The target, a polyketide cyclase/dehydrase/lipid transport protein from Naumannella halotolerans, has the sequence: MTDTVTDRIERSIDIDAPAEVVYSLVSRPGWWINADEVDPEPDLRTDGQLSTLRHPVWGEFEIRTVDQRPPAYIAFRWSSEPLSAVGADAETTLVEFFIEPIGVGVQLRVVESGFSALTKSADRITSHVEENTSGWESELAAARRYVLAAR

The starting design, a 90-residue minibinder, has the sequence: MSVEELIEELERLVKNAKEAPVETRERFLKIVREDLPEAAGKYYELVEELRRFLLEQIREHGEEGFLGDPAAGYRIYRRLKRTKRLVREQ

In silico complex, binder last:
């Protein structure tokens, strides 16, 4: 049985840094597409709301910035795959980053949603959600390492 | 090598596939076909799930080409990280 109400991902991490510092990272389109560590000098080109990230290992990704309220929130859409796999018309999910003060630092929270609307079988959607859940755990930790190392 | 160490080695191989493509491919295949099953132990189910996925990627893209395709590389990398997390949580 597939539960479309529970097909969103939510993960968070606490970062002992000001909201503006965390926002400076997470407002970069595609910052989460890494080979372990956050790239300090990404090959990123932006035209309006559309950004193309050229990752030296994983190839090119298109990311669209769809809303932002600095320093507390930014949202993107992406396909979870490089252009070589899916092409420019690929279906996307919504990725939202929330930055909320917590005493001495902030909580950075990611929500990815819209998986049930993808043209995929239920099994493929389940696998997609599971892979991205693990991905967000890894990438939030990488964001914290990056932000704290820059301090 | 432990299952975790073998997964970490597979991660390094997929990230660096362009630098020594023949050696990288051969080592990747050896780990998938031989070292992982040998090391699996209590992680048997996780290892076999990972191996089925990796062998499917190899079949789909060919033994000579699978690491050179960025899309396959990214999928493999994400699955390796998922399995490594699950192993660590045991």
């Amino acid at each position: 049985m597939t539960d479309t109400v529970t097909d969103r991902i939510e993960r968070s991490i606490d970062i002992d840094a000001p909201a503006e510092v965390v926002y400076s990272l997470v407002s970069r389109p595609g910052w989460w597409i890494n080979a372990d560590e956050v790239d300090p000098e990404p090959d990123l080109r932006t035209d309006g709301q559309l950004s193309t990230l050229r990752h030296p290992v994983w190839g090119e990704f298109e990311i669209r910035t769809v809303d932002q309220r600095p320093p507390a929130y930014i949202a993107f859409r992406w396909s979870s795959e490089p252009l070589s796999a899916v092409g420019a018309d690929a279906e996307t999910t919504l990725v939202e980053f929330f930055i909320e003060p917590i005493g001495v630092g902030v909580q950075l929270r990611v929500v990815e949603s819209g998986f049930s609307a993808l043209t995929k079988s239920a099994d493929r959607i389940t696998s997609h959600v599971e892979e991205n859940t693990s991905g967000w755990e890894s990438e939030l930790a990488a964001a914290r390492r990056y932000v704290l190392a820059a301090r | 090598m432990s299952v975790e160490e073998l997964i970490e080695e597979l991660e390094r191989l997929v990230k660096n596939a362009k630098e020594a493509p023949v050696e990288t491919r051969e080592r990747f295949l050896k780990i998938v076909r031989e070292d992982l099953p040998e090391a699996a132990g209590k992680y048997y189910e996780l290892v076999e799930e990972l191996r089925r996925f990796l062998l499917e990627q190899i079949r789909e893209h060919g033994e000579e080409g699978f690491l050179g395709d960025p899309a396959a590389g990214y999928r493999i990398y994400r699955r390796l990280k998922r399995t490594k997390r699950l192993v660590r949580e045991q």

The site combines target loops around A35–D36, P56–G59 and S80–P82 with an acidic helical stretch from E130 to E139. The binder faces it with helix 4 and part of helix 1. Every structure and every effect on binding described here is computed, not measured. Each round mutates the reference, the best design so far and initially the starting one. Mutated residues belong to the binder, and the partners they touch to the target.

The first round, V14→A/R75→I, changes a helix 1 valine lying against target W58 and a helix 4 arginine salt-bridged to E81. Predicted affinity falls. I75 rests against E81 but cannot pair with its charge, while A14 and binder K15 both lose W58. Either loss could be responsible.

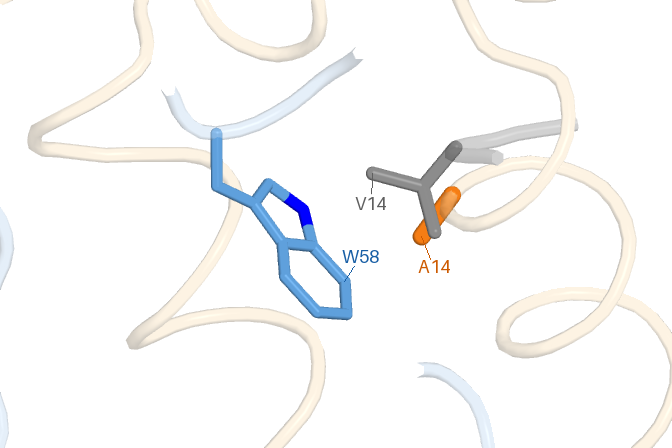
V14→A beside target W58, with the old side chain gray, the new one orange and target residues blue. Each close-up shows one of several predicted models, with close polar atoms joined by dashes; some don't hold up in repeat predictions, and the text doesn't count them.

In K15→Q/A71→Y, the helix 1 lysine packs against A35 and W58 and pairs with D36, and the helix 4 alanine touches A85. Computed binding goes down. The binder shifts, placing Q15 on V57 and Y71 on E81, and binder K18 loses its hydrogen bond to the P56 backbone. Lost charge or added bulk may unseat it.

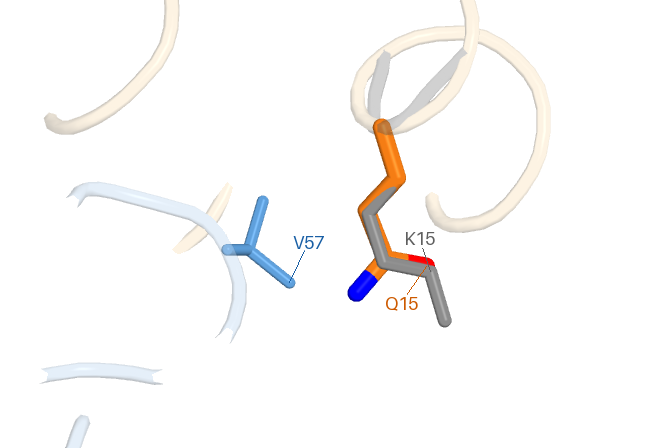
K15→Q near target V57, with the old binder overlaid on the new pose.

R78→I/E89→D alters helix 4, where R78 pairs with E131 and hydrogen-bonds to N132, and E89 has no stable partner. Predicted affinity is essentially unchanged. I78 packs against E131 and binder K81 gains a hydrogen bond to S138, perhaps offsetting the lost polar contacts.

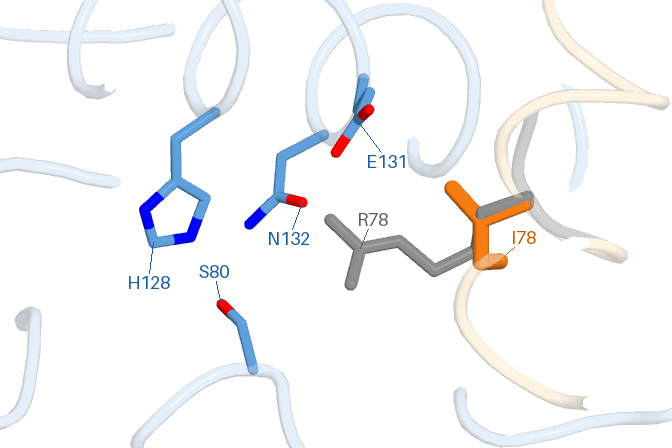
R78→I among target S80, H128, E131 and N132.

G73→Y/Y74→K acts on neighbours in helix 4: the glycine grazes W58, and the tyrosine lies against I33, W58 and F61. Computed binding goes down sharply, and the binder cannot be placed reliably. A charge in this hydrophobic patch is a plausible cause, although the new ring at 73 may contribute.

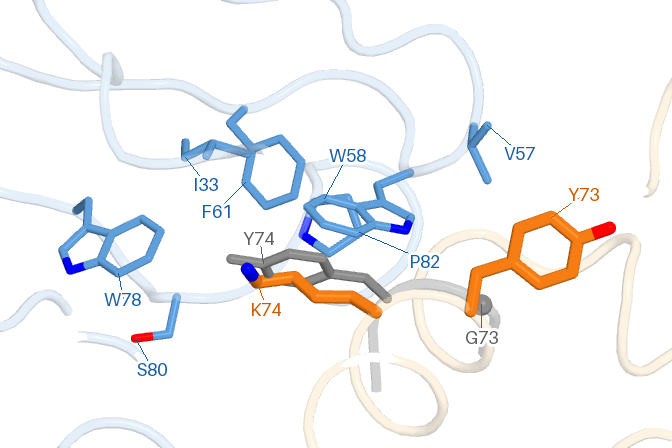
G73→Y/Y74→K near target I33, V57, W58 and F61.

Next, D69→N/R79→S changes a loop aspartate that brushes S84 and a helix 4 arginine paired with E131. Predicted affinity rises, and this design becomes the reference. Neither new residue makes substantial contact, but the backbone of binder A71 now hydrogen-bonds to S84, and binder R78 also pairs with E81. Removing a negative charge near an acidic target may help, though the two effects are not separated.

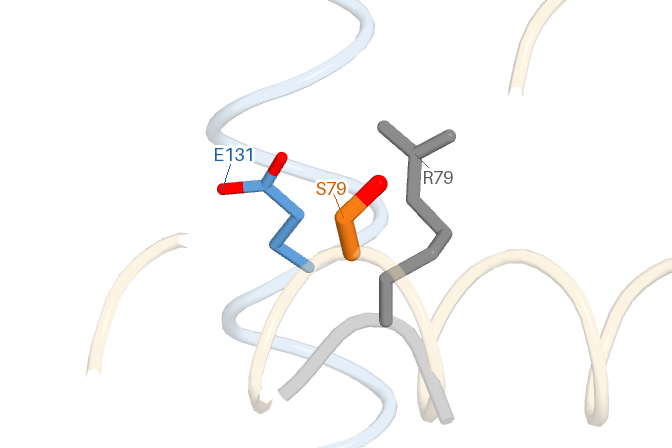
R79→S beside target E131.

R78→Y/R82→Y replaces helix 4 arginines that form salt bridges, R78 with E81 and E131, and R82 with E130. Predicted affinity falls steeply, with no dependable model of the complex. Losing both charges against these glutamates, or having to accommodate both rings, probably costs too much.

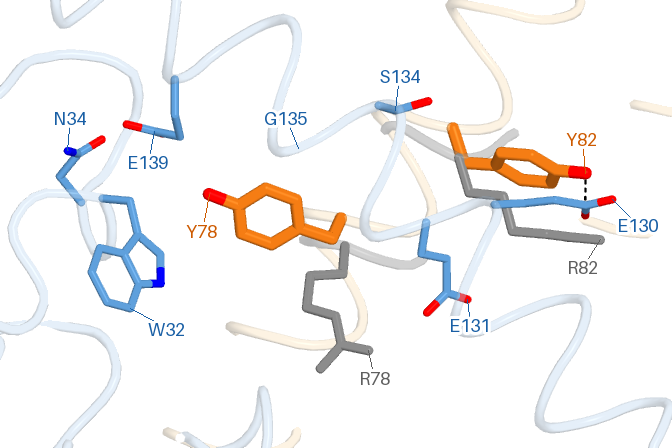
R78→Y/R82→Y near target E130, E131 and S134.

With K81→S/R82→F, the same arginine changes alongside a helix 4 lysine that pairs with D36 and hydrogen-bonds to S138. The result is a large fall in predicted affinity. S81 only grazes S134, and F82 lies on E130 and S134. Neither can form a salt bridge, which likely matters on so acidic a surface.

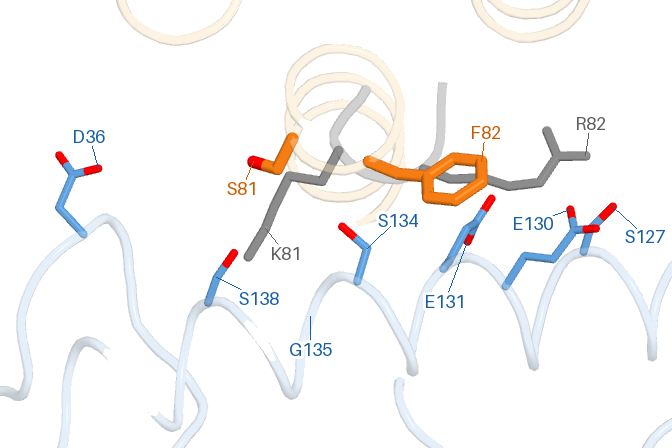
K81→S/R82→F near target D36, E130, S134 and S138.

K81→T/L86→R combines a change at that lysine with one at a helix 4 leucine in marginal contact with E130. Computed binding goes down a long way. T81 touches D36 without a charge to offer, R86 finds no lasting partner, and the binder shifts, loosening helix 1. The missing lysine is the likelier cause.

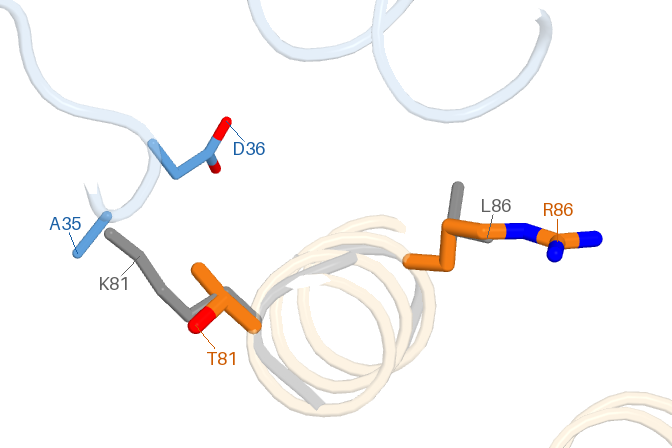
K81→T/L86→R with target A35 and D36, the old binder superposed on the new pose.

G73→R/R82→Y replaces the glycine beside W58 and the arginine paired with E130. Computed binding holds about level. R73 packs against V57 and W58 and hydrogen-bonds to the V57 backbone, while Y82 keeps a hydrogen bond to E130. A gain at 73 may balance a loss at 82.

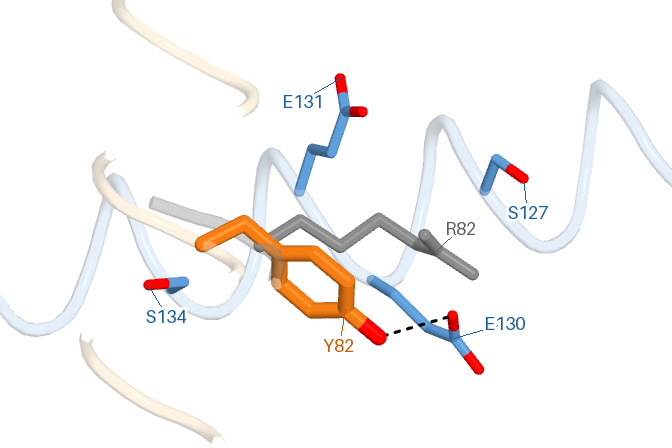
R82→Y among target S127, E130, E131 and S134.

In V14→A/P70→G, the valine rests on W58, and the proline, early in helix 4, skims V57–G59, P82 and S84. Predicted affinity falls. A14 makes no steady contact, G70 hardly any, and binder K15 again leaves W58. Thinner packing around the tryptophan is a likely reason, and glycine may also loosen the helix.

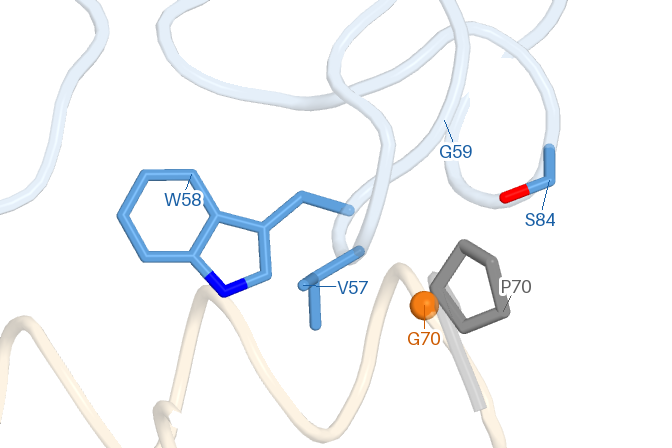
P70→G near target V57, W58, G59 and S84.

P70→Y/G73→R changes that proline and the glycine, both only lightly touching the W58 loop. There is no appreciable change in predicted affinity. Y70 covers V57–G59 and R73 again engages V57 and W58, but binder A71 loses S84 and binder Y74 loses P82. The exchange appears to be roughly even.

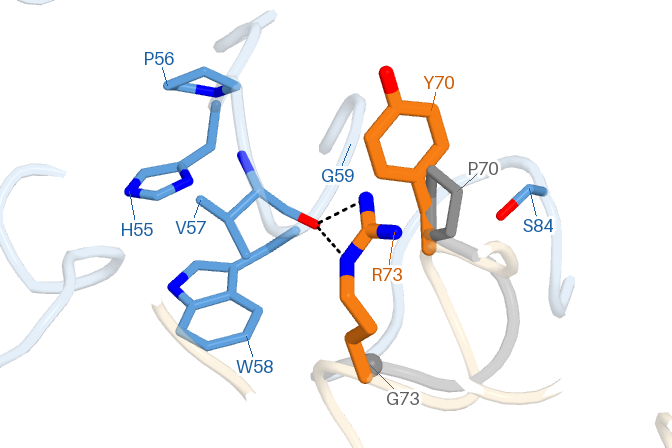
P70→Y/G73→R along target V57, W58 and G59.

K15→E/Y43→D involves the lysine, here lying on A35 and W58, and a loop tyrosine with no stable target contact. Computed binding goes down. D43 remains unengaged, E15 barely reaches V57, and the binder shifts so that its V14 and K18 lose their partners. Repulsion between E15 and target D36 would explain this.

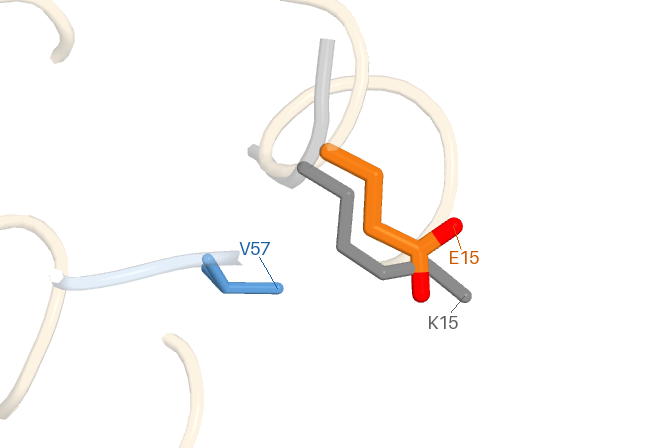
K15→E near target V57, with the old binder laid over the new pose.

In G73→R/S79→R, the glycine grazes W58 and the serine grazes E131. Predicted affinity rises, making this the new reference. R73 packs on V57 and W58 and bonds to the V57 backbone, and the restored R79 regains its salt bridge to E131. Both plausibly contribute, since R73 brought no net gain with its earlier partners.

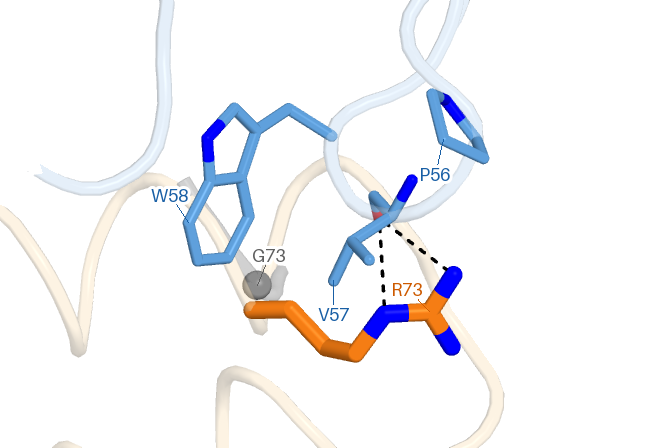
G73→R beside target P56, V57 and W58.

K15→S/P70→M changes residues that both touch W58, the lysine also contacting A35 and D36. Computed binding goes down markedly. M70 still packs on W58 and adds S84, but S15 scarcely reaches the target, and binder K18 and Y77 lose hydrogen bonds. As with glutamine and glutamate at 15, losing the long, positive side chain seems costly.

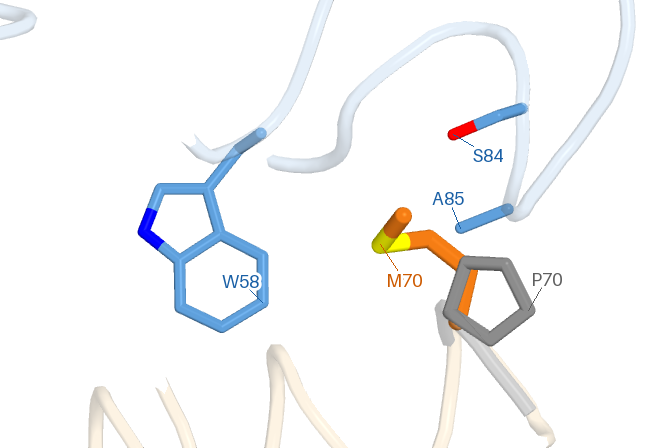
P70→M near target W58, S84 and A85, with the old binder overlaid on the new pose.

Y74→F/R85→P alters the tyrosine on W58 and F61 and a helix 4 arginine that lies on S134 and pairs with E137. Predicted affinity falls heavily. F74 keeps the aromatic contacts, whereas P85 has no steady partner and binder K81 loses S138. Proline probably disrupts the helix, although a role for the tyrosine hydroxyl cannot be excluded.

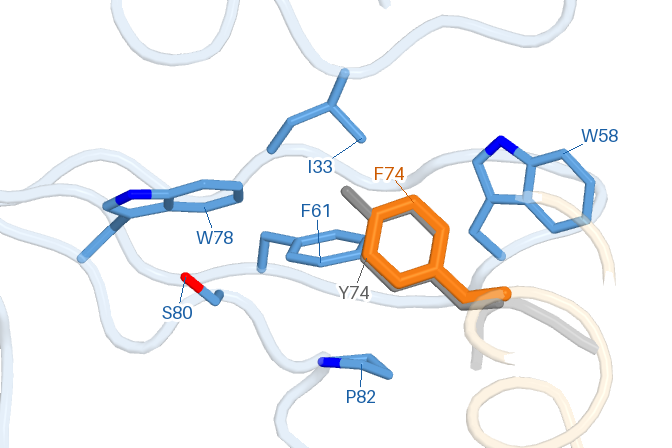
Y74→F among target I33, W58, F61 and W78.

K15→E/Y77→D targets the lysine and a helix 4 tyrosine, which both contact A35, D36 and W58, the tyrosine hydrogen-bonding to the side chain and backbone of D36. Computed binding goes down severely. The binder shifts, leaving D77 against W58 and E15 just touching V57. Both new carboxylates are likely repelled by D36.

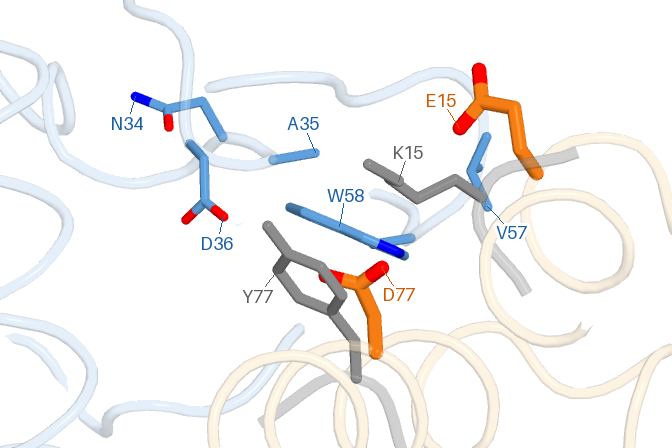
K15→E/Y77→D near target A35, D36, V57 and W58.

A71→G/Y74→L changes the alanine against A85 and the tyrosine against W58 and F61. Predicted affinity falls substantially. L74 still touches both aromatic residues, but G71 barely meets the target, binder P70 leaves W58 and binder R73 no longer packs on V57. A less snug fit at 74 or a more flexible helix could be responsible.

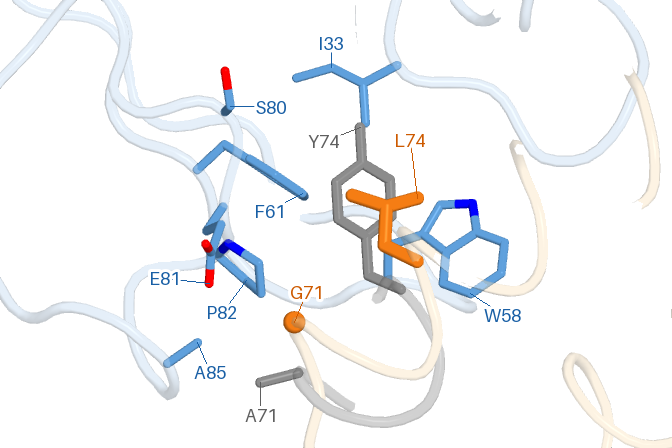
A71→G/Y74→L near target W58, F61, E81 and A85.

The best design is the reference established by G73→R/S79→R. Position 79 having returned to arginine, it differs from the start only by D69→N/G73→R, yet its predicted affinity is far higher and its interface is confidently modelled.

Its sequence is: MSVEELIEELERLVKNAKEAPVETRERFLKIVREDLPEAAGKYYELVEELRRFLLEQIREHGEEGFLGNPAARYRIYRRLKRTKRLVREQ

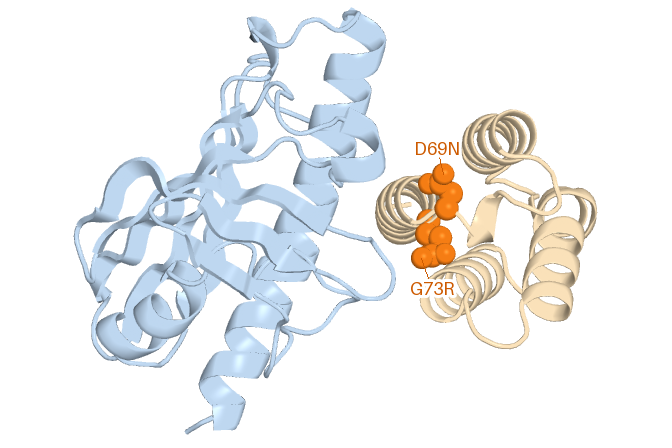
The final complex, with the target pale blue, the binder pale orange and side chains that differ from the start as orange spheres.

The predictions favor a binder that surrounds target W58 and meets the nearby acids with positive charge. Around the tryptophan, they favor valine at binder position 14, tyrosine at 74 against F61, and arginine at 73 reaching the V57 backbone. Target D36 is best served by lysines at 15 and 81 and a hydrogen-bonding tyrosine at 77. Along helix 4, arginines at 75, 78, 79, 82 and 85 complement target E81, E130, E131 and E137, with some latitude at 78, 79 and 82. Neutral asparagine appears preferable to aspartate at 69.

The predictions disfavor acids facing target D36, lysine at binder position 74, smaller side chains around W58, removing several positive charges at once, and introducing glycine or proline into helix 4. Because the mutations came in pairs, these preferences remain inferences about individual positions.